Replacing side chains in a minibinder against a DUF1905 protein

The target is a DUF1905 domain-containing protein.

Target sequence: MFIRSRSKIWLYSGDKAAWHFLTLSNVAAEKLKAAFKQPRRGWGSIPVIVQIGKSQWKTSVFPESKLGIFILPIKAKVRKVENIKHGRTVSFTIEVDRWK

Starting binder sequence: DEDDFDEEDERRYRILFRIMEDYLKYVKRRLKRKGDPAVTKIFEEAVAFLEKAKRDPKYFSRALDAFLFLIDWDFDD

Computed backbone of the complex, before any changes:
């Protein structure tokens, strides 16, 4: 099963690099959690396969436990290839990486 | 000028800080099972930098770099 969604890109600028992230909608996050059957315990992150445009890669979706939101980091290479800039809304698909 | 308080940037900092704290607890458990000394050193650096970031934000970017390395390690087996 995979999930189609849209989210706005945001960034955090550190001293050495600017990092780009997506925040998942509550609906997408709940669907992803239901698909990820972690043995015994919910760990902090969910391993996923993500596609934006023509780029597909493996990463994690990370929960922020107090706010109940889920965040996905975007590789610099993908951002460059797909011309992703902060403030842009992107369409993406996510599925749980069952082979992790 | 551009250093005016940005409420959204402060919110993003808090979110990332919390995510890194939670993820580092997970990595600690994984390292006890797997026992990779080089990765353990990077983990310990991430923990130390994140703690120092509470007083000096310069250490936050160091913690974030280590965090992203640990993500790559976690998925690169």
């Amino acid at each position: 099963m995979f999930i189609r969604s849209r989210s706005k890109i945001w960034l955090y600028s550190g001293d050495k690099a600017a990092w780009h992230f997506l925040t998942l909608s509550n609906v997408a996050a709940e669907k992803l959690k239901a698909a990820f059957k972690q043995p015994r315990r919910g760990w902090g992150s969910i391993p996923v396969i993500v596609q934006i445009g023509k780029s597909q890669w493996k990463t994690s979706v990370f929960p922020e436990s107090k706010l109940g939101i889920f965040i996905l980091p975007i590789k610099a290479k993908v951002r460059k290839v797909e011309n992703i800039k902060h403030g842009r809304t992107v369409s993406f698909t996510i599925e749980v990486d069952r082979w992790k | 000028d551009e250093d005016d308080f940005d409420e959204e940037d402060e919110r993003r900092y808090r979110i990332l800080f919390r995510i890194m704290e939670d993820y580092l607890k997970y990595v600690k458990r994984r390292l006890k099972r797997k026992g990779d000394p080089a990765v353990t050193k990077i983990f310990e650096e991430a923990v130390a930098f994140l703690e120092k970031a509470k007083r000096d934000p310069k250490y936050f970017s160091r913690a974030l770099d280590a965090f992203l390395f640990l993500i790559d390690w976690d998925f690169d087996d």

All structures and binding outcomes described here come from computational prediction, and none is measured.

Step 1 changes binder Phe75 to Val in helix 3, where the ring lies against target Pro47, Thr59, Ser60 and Lys100. Engineered into the starting design, the replacement greatly tightens predicted binding. Valine touches target Lys58 and Thr59, and its compact side chain may fit this strand more easily than a ring. The variant becomes the template, the best design so far, on which further replacements are made.

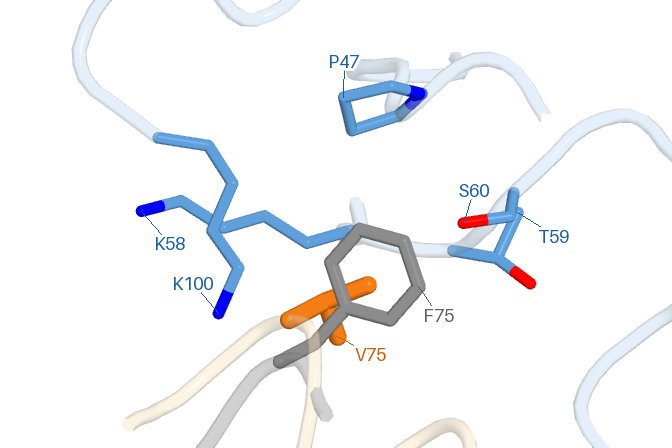
Phe75 to Val near target Pro47, Lys58, Thr59, Ser60 and Lys100, with the old side chain gray, the new one orange and target residues blue. These views use one predicted model apiece and draw its polar contacts as dashes; only those that persist from model to model count as bonds in the text.

Step 2 changes binder Ser61 to Asp in helix 3, where serine touches target Trp19. The variant is predicted to be strongly affinity-lowering. It has no reliable placement on the target, so no contacts explain the result. The template keeps serine.

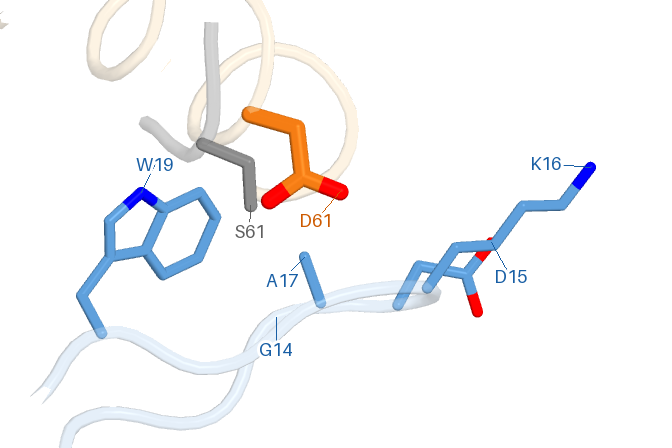
Ser61 to Asp, overlaid on the template's pose, near target Gly14, Asp15, Lys16 and Trp19.

Step 3 changes binder Phe67 to Gln, at a helix 3 position resting against target Phe62. With the template as reference, computed affinity decreases sharply. Glutamine finds no lasting partner and the binder shifts, losing the hydrogen bond from its Arg12 to the backbone of target Leu11. The pairing of two nonpolar rings probably helps seat the binder, and Phe67 stays.

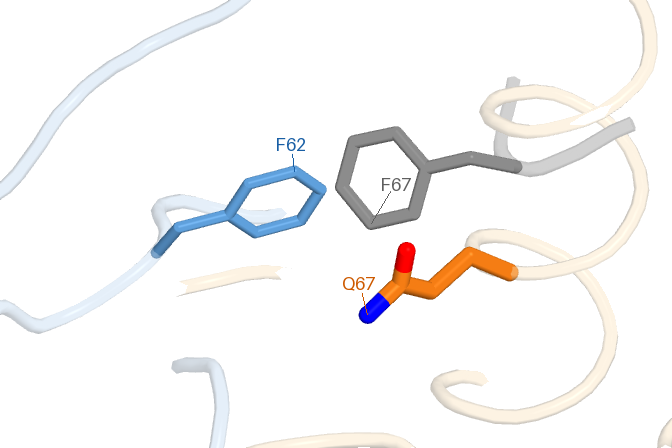
Phe67 to Gln beside target Phe62.

Step 4 changes binder Leu64 to Glu in helix 3, where leucine meets target Tyr12 and Trp19. As I read the prediction, this is a large loss for binding. Glutamate still touches Trp19 and hydrogen bonds to the backbone of target His20, but leaves Tyr12. That bond probably cannot repay the cost of drawing a charge out of water onto aromatic rings. Leucine is retained.

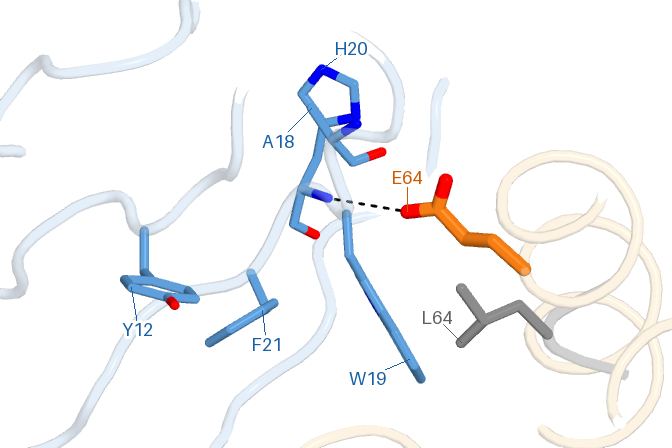
Leu64 to Glu among target Tyr12, Trp19, His20 and Phe21.

Step 5 changes binder Leu68 to Phe, one helical turn along, where leucine contacts target Trp19 and Pro73. Built into the template, the replacement tightens modelled binding. Phenylalanine keeps both partners and reaches target Phe21, while binder Ile71 picks up target Thr59. The larger ring seems to fill this hydrophobic patch better, and it is carried forward.

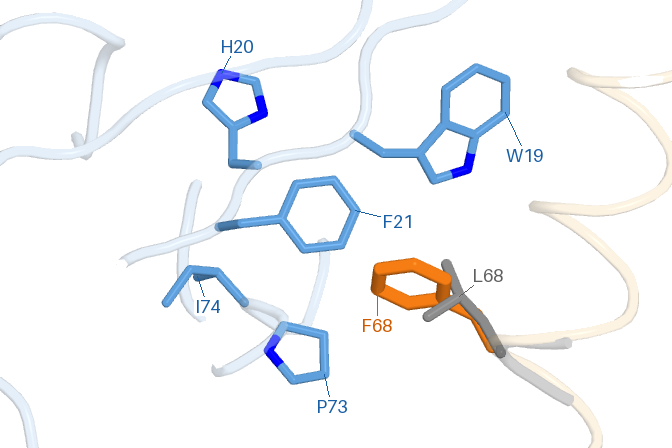
Leu68 to Phe with target Trp19, Phe21 and Pro73.

Step 6 changes binder Asp72 to Tyr, at a helix 3 position that only grazes target Lys75. The prediction marks this variant as strongly affinity-lowering. Tyrosine likewise only brushes the lysine, and binder Ile71 loses target Thr59. These contacts hardly explain so large an effect, though aspartate may offer a longer-range attraction to the lysine. Asp72 remains.

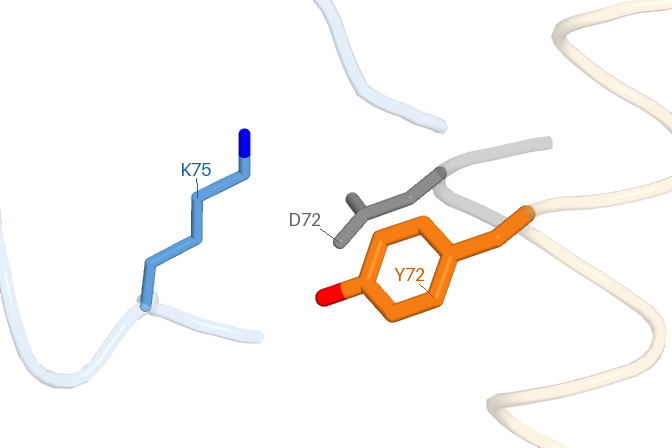
Asp72 to Tyr beside target Lys75.

Step 7 changes binder Glu2 to Leu in helix 1, with Phe60 to Met and Ser61 to Asp in helix 3. Glu2 has no persistent partner, Phe60 touches target Tyr12, and Ser61 touches target Trp19. Predicted affinity is roughly maintained relative to the template. Leu2 stays free and Met60 keeps Tyr12. Asp61 hydrogen bonds to target Trp19 and the backbone of Asp15 and Lys16, but sits near the negative charge of Asp15. Gains and costs may cancel, and none of the three is adopted.

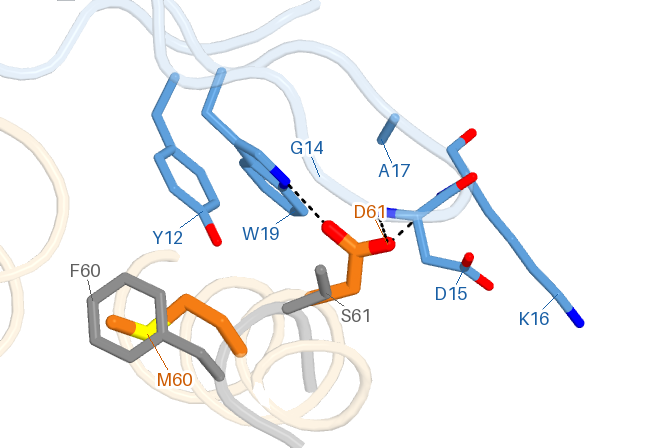
Ser61 to Asp and Phe60 to Met near target Tyr12, Asp15, Lys16 and Trp19.

Step 8 changes binder Tyr23 to Val and Arg29 to Phe in helix 1, with Ile71 to Met in helix 3. Tyr23 and Ile71 both contact target Phe62, Ile71 also meets target Thr59, and Arg29 skims target Gly42 and Trp43. I see the combination as a large predicted loss for binding. No dependable bound arrangement emerges. Disturbed packing around Phe62 is plausible, but no single replacement can be blamed, and all are dropped.

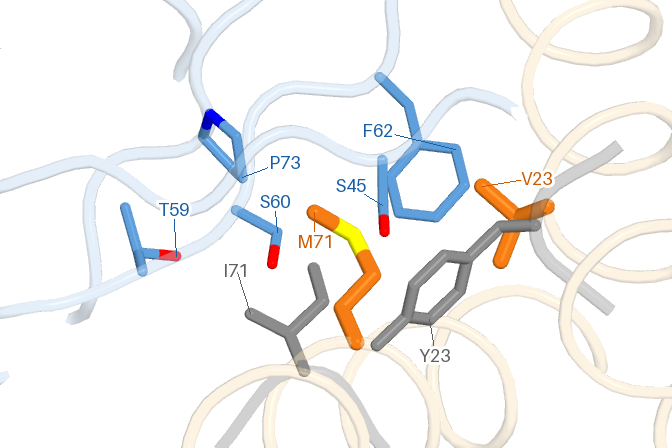
Ile71 to Met and Tyr23 to Val near target Ser45, Thr59 and Phe62.

Step 9 changes binder Leu64 to Met, again at the position facing target Tyr12 and Trp19. Introduced into the template, the replacement loosens predicted binding. Methionine trades Tyr12 for target Phe21, binder Asp65 loses its hydrogen bond to Trp19, and binder Ile71 loses target Thr59. Taken with the glutamate result, this suggests that the site prefers leucine's branched shape as well as its nonpolar character. Leu64 stays.

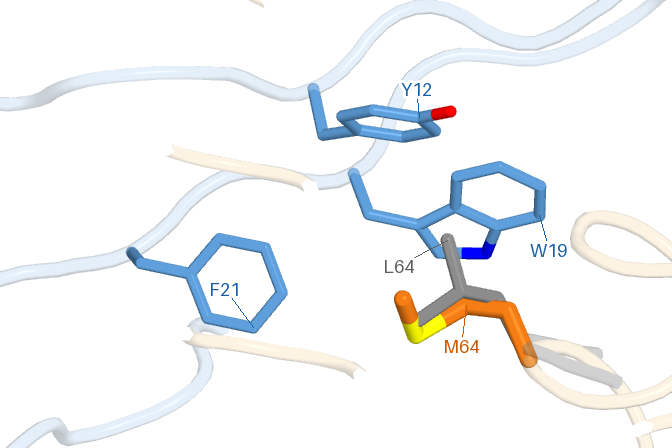
Leu64 to Met with target Tyr12, Trp19 and Phe21.

Step 10 changes binder Arg11 to Val, Arg29 to Asn and Phe68 to Arg. In helix 1, Arg11 grazes target Leu67 and Ile69, and Arg29 grazes target Gly42 and Trp43, while Phe68 in helix 3 sits against target Trp19, Phe21 and Pro73. The variant is computed to be strongly affinity-lowering. Its position on the target is uncertain. Putting a charge on the hydrophobic patch is a likely cause, although that replacement is not isolated. The template is unchanged.

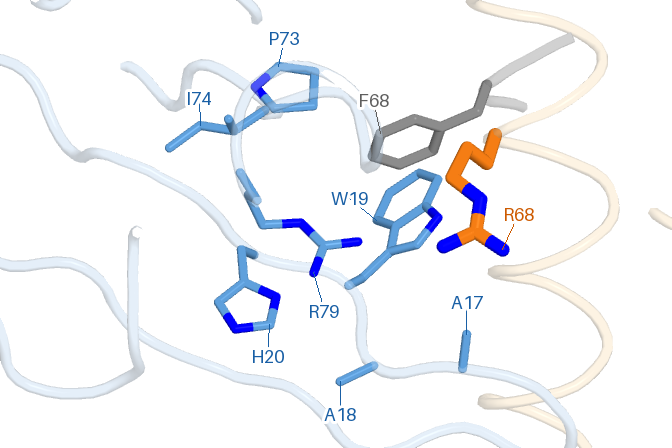
Phe68 to Arg near target Trp19, His20, Pro73 and Arg79.

Step 11 changes binder Ile19 to Val in helix 1, where it contacts target Phe62, Glu64 and Ile71. Compared with the template, expected affinity is about maintained. Valine keeps the same partners, so the missing methyl group appears dispensable. The template retains isoleucine.

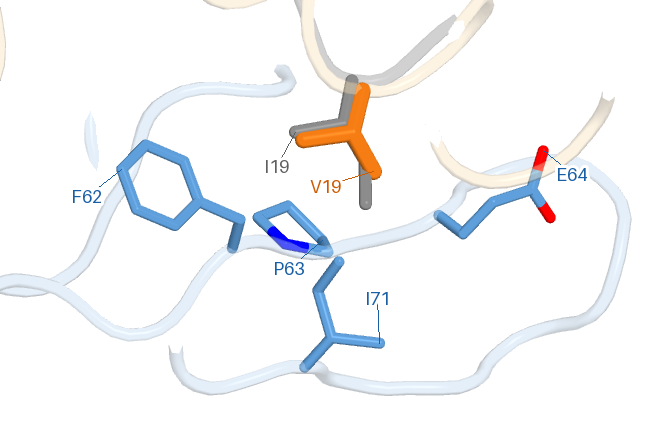
Ile19 to Val with target Phe62, Pro63, Glu64 and Ile71.

Step 12 changes binder Asp9 to Asn, Asp22 to Arg and Ser61 to Asp. The two helix 1 aspartates have no stable target contact in the template, and Ser61 touches target Trp19. The way I see it, the set is a predicted gain for binding. Asn9 meets target Tyr12 and Ser13, hydrogen bonding to the Ser13 backbone, and Arg22 lies against target Trp43 and Gly44. Asp61 touches target Gly14, Asp15 and Trp19 and hydrogen bonds to the backbone of Asp15 and Lys16.

Polar groups suit backbone with free hydrogen-bonding sites, and arginine often pairs well with tryptophan, so each could contribute. The credit cannot be divided, and Ser61 to Asp fares poorly alone in step 2, which suggests that its value depends on the surrounding sequence. All three enter the template.

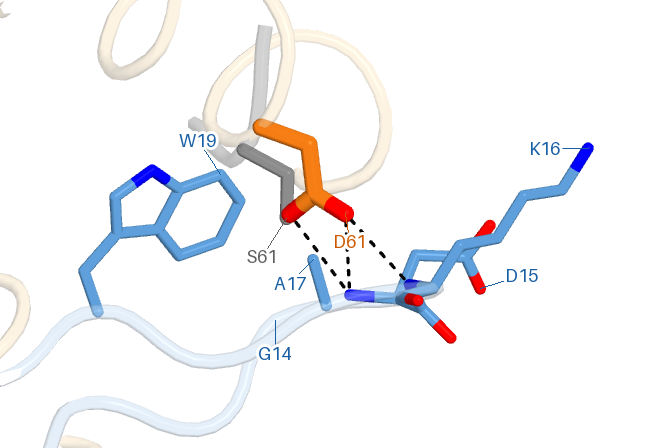
Ser61 to Asp beside target Gly14, Asp15, Lys16 and Trp19.

Step 13 changes binder Tyr23 to Phe, where the ring contacts target Ser45 and Phe62. Engineered into the template, the replacement essentially preserves predicted binding. Both contacts survive, suggesting that the hydroxyl adds little. The template keeps tyrosine.

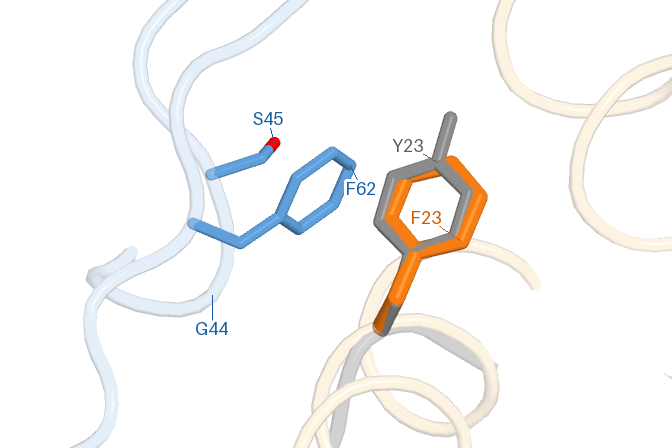
Tyr23 to Phe with target Gly44, Ser45 and Phe62.

Step 14 changes binder Asn9 to Lys, Arg12 to Glu and Phe60 to Ser. Asn9 engages target Tyr12 and Ser13, Arg12 in helix 1 lies on target Trp10 and bonds to the Leu11 backbone, and Phe60 touches target Tyr12. The variant is modelled as strongly affinity-lowering. Lys9 disengages, Glu12 keeps Trp10 without the backbone bond, and Ser60 touches and hydrogen bonds to Tyr12. Losing the bonds along this target strand may be the cost, though the effects cannot be separated. None is kept.

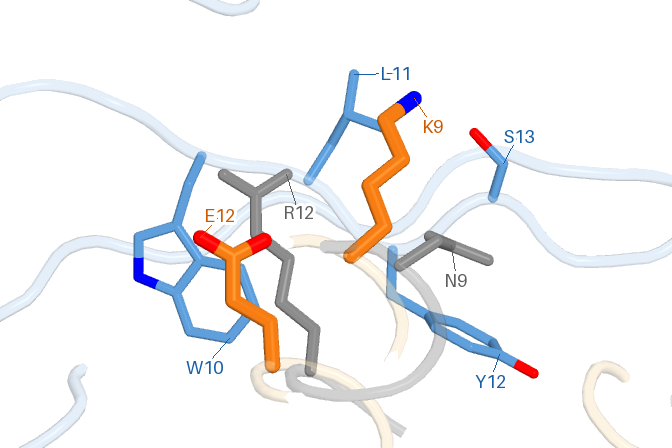
Arg12 to Glu and Asn9 to Lys along target Trp10, Leu11, Tyr12 and Ser13.

Step 15 changes binder Leu16 to Met, Asp61 to Asn and Phe67 to Tyr. Leu16 in helix 1 contacts target Tyr12 and Phe21, Asp61 holds the target loop from Gly14 to Lys16 and touches Trp19, and Phe67 meets target Phe62. Against the template, predicted affinity decreases steeply. Met16 touches target Trp10 and Phe21, Tyr67 keeps Phe62, and Asn61 keeps only Trp19. Binder Phe5 and Asn9 also lose their packing against target Ser13. An amide may accept the loop's hydrogen bonds less well than a carboxylate, but the other replacements could matter too. All are set aside.

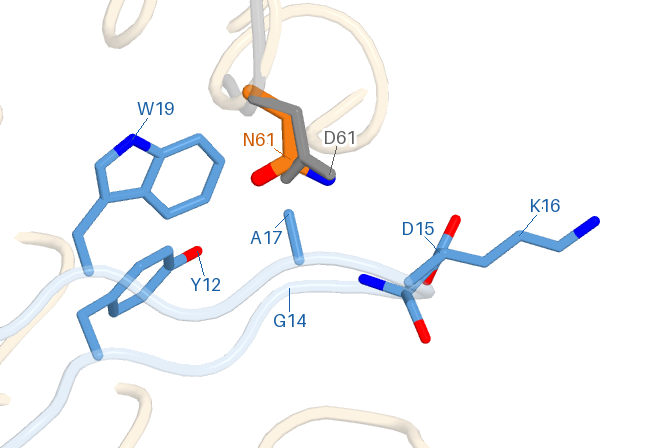
Asp61 to Asn near target Gly14, Asp15, Lys16 and Trp19.

Step 16 changes binder Phe5 to Asp early in helix 1, where the ring touches target Leu11 and Ser13. I read this as close to a non-event for modelled binding. Aspartate makes no lasting contact, so the ring's packing probably contributes little. Phe5 stays in the template.

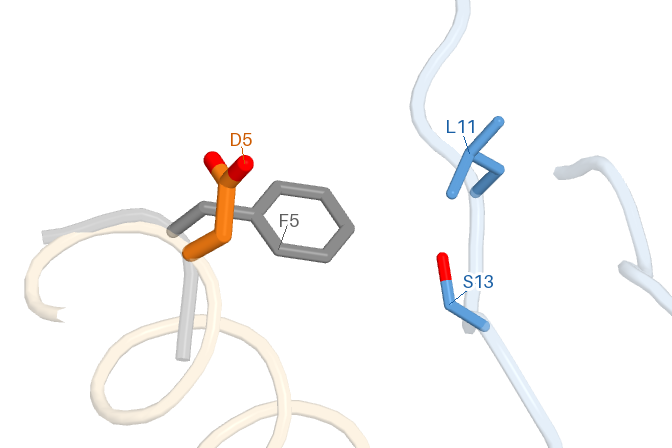
Phe5 to Asp near target Leu11 and Ser13.

Step 17 changes binder Phe68 to Leu, Ile71 to Thr and Asp74 to Ser, all in helix 3. Phe68 contacts target Trp19, Phe21, Pro73 and Lys75, Ile71 contacts target Thr59 and Phe62, and Asp74 forms a salt bridge with target Arg41. Placed in the template, the replacements greatly loosen predicted binding. The binder shifts, with Leu68 only brushing Trp19 and Pro73, Thr71 keeping just Phe62, and Ser74 left without a partner. Reduced packing fits the lesson of step 5, although the lost salt bridge may also count. The variant is discarded.

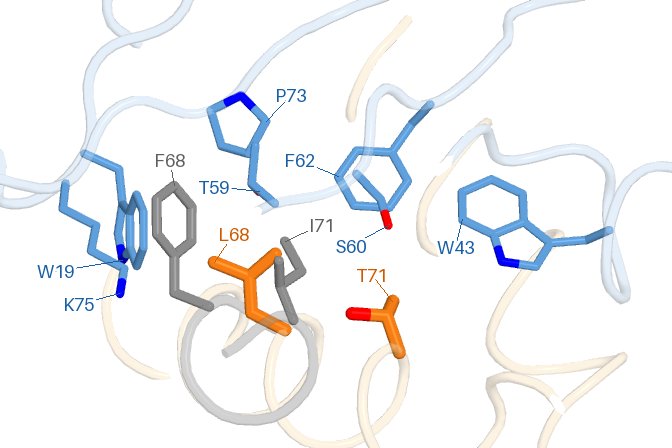
Phe68 to Leu and Ile71 to Thr with target Trp19, Thr59, Phe62, Pro73 and Lys75.

Step 18 changes binder Tyr13 to Ala in helix 1, where it leans on target Tyr12. With the template as reference, computed affinity is roughly maintained. Alanine still reaches Tyr12, so a large ring seems unnecessary here. The replacement is not carried forward.

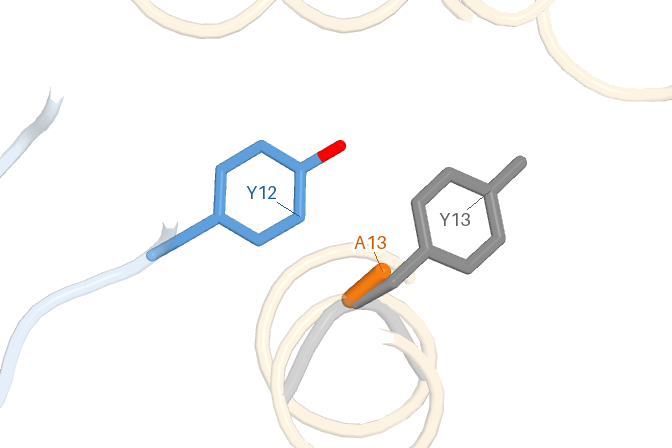
Tyr13 to Ala beside target Tyr12.

The best design overall is the template from step 12, which is predicted to bind far better than the start. It carries Asp9 to Asn, Asp22 to Arg, Ser61 to Asp, Leu68 to Phe and Phe75 to Val.

Final binder sequence: DEDDFDEENERRYRILFRIMERYLKYVKRRLKRKGDPAVTKIFEEAVAFLEKAKRDPKYFDRALDAFFFLIDWDVDD

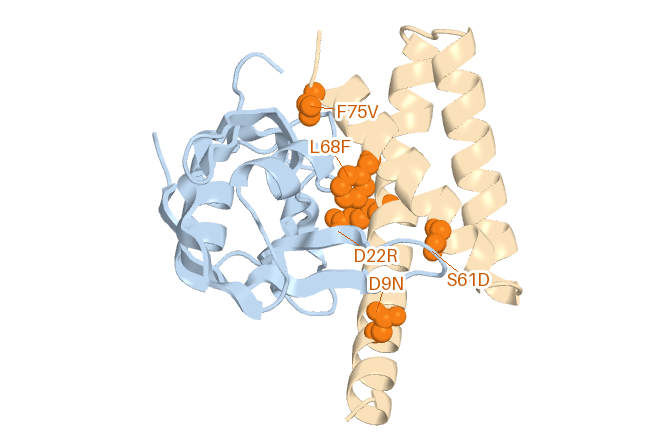
The final complex, with the target pale blue, the binder pale orange and side chains that differ from the start as orange spheres.

For this target, the predictions favor a closely fitted nonpolar face on binder helix 3. That means leucine at 64 against target Tyr12 and Trp19, phenylalanine at 67 against target Phe62, phenylalanine at 68 against target Trp19, Phe21 and Pro73, and a compact valine at 75 beside target Lys58 and Thr59. Binder Leu16, Ile19, Tyr23 and Ile71 complete the packing, with valine tolerated at 19 and phenylalanine at 23. The rings at binder positions 5 and 13 each appear dispensable.

Around this core, the predictions favor polar side chains that reach target backbone, namely binder Asn9, Arg12 and Asp61, along with Arg22 against target Trp43, though the support for these comes only from combined replacements. They disfavor charged or polar residues in the binder's nonpolar face, methionine at 64, tyrosine in place of Asp72, and a bulky ring at 75.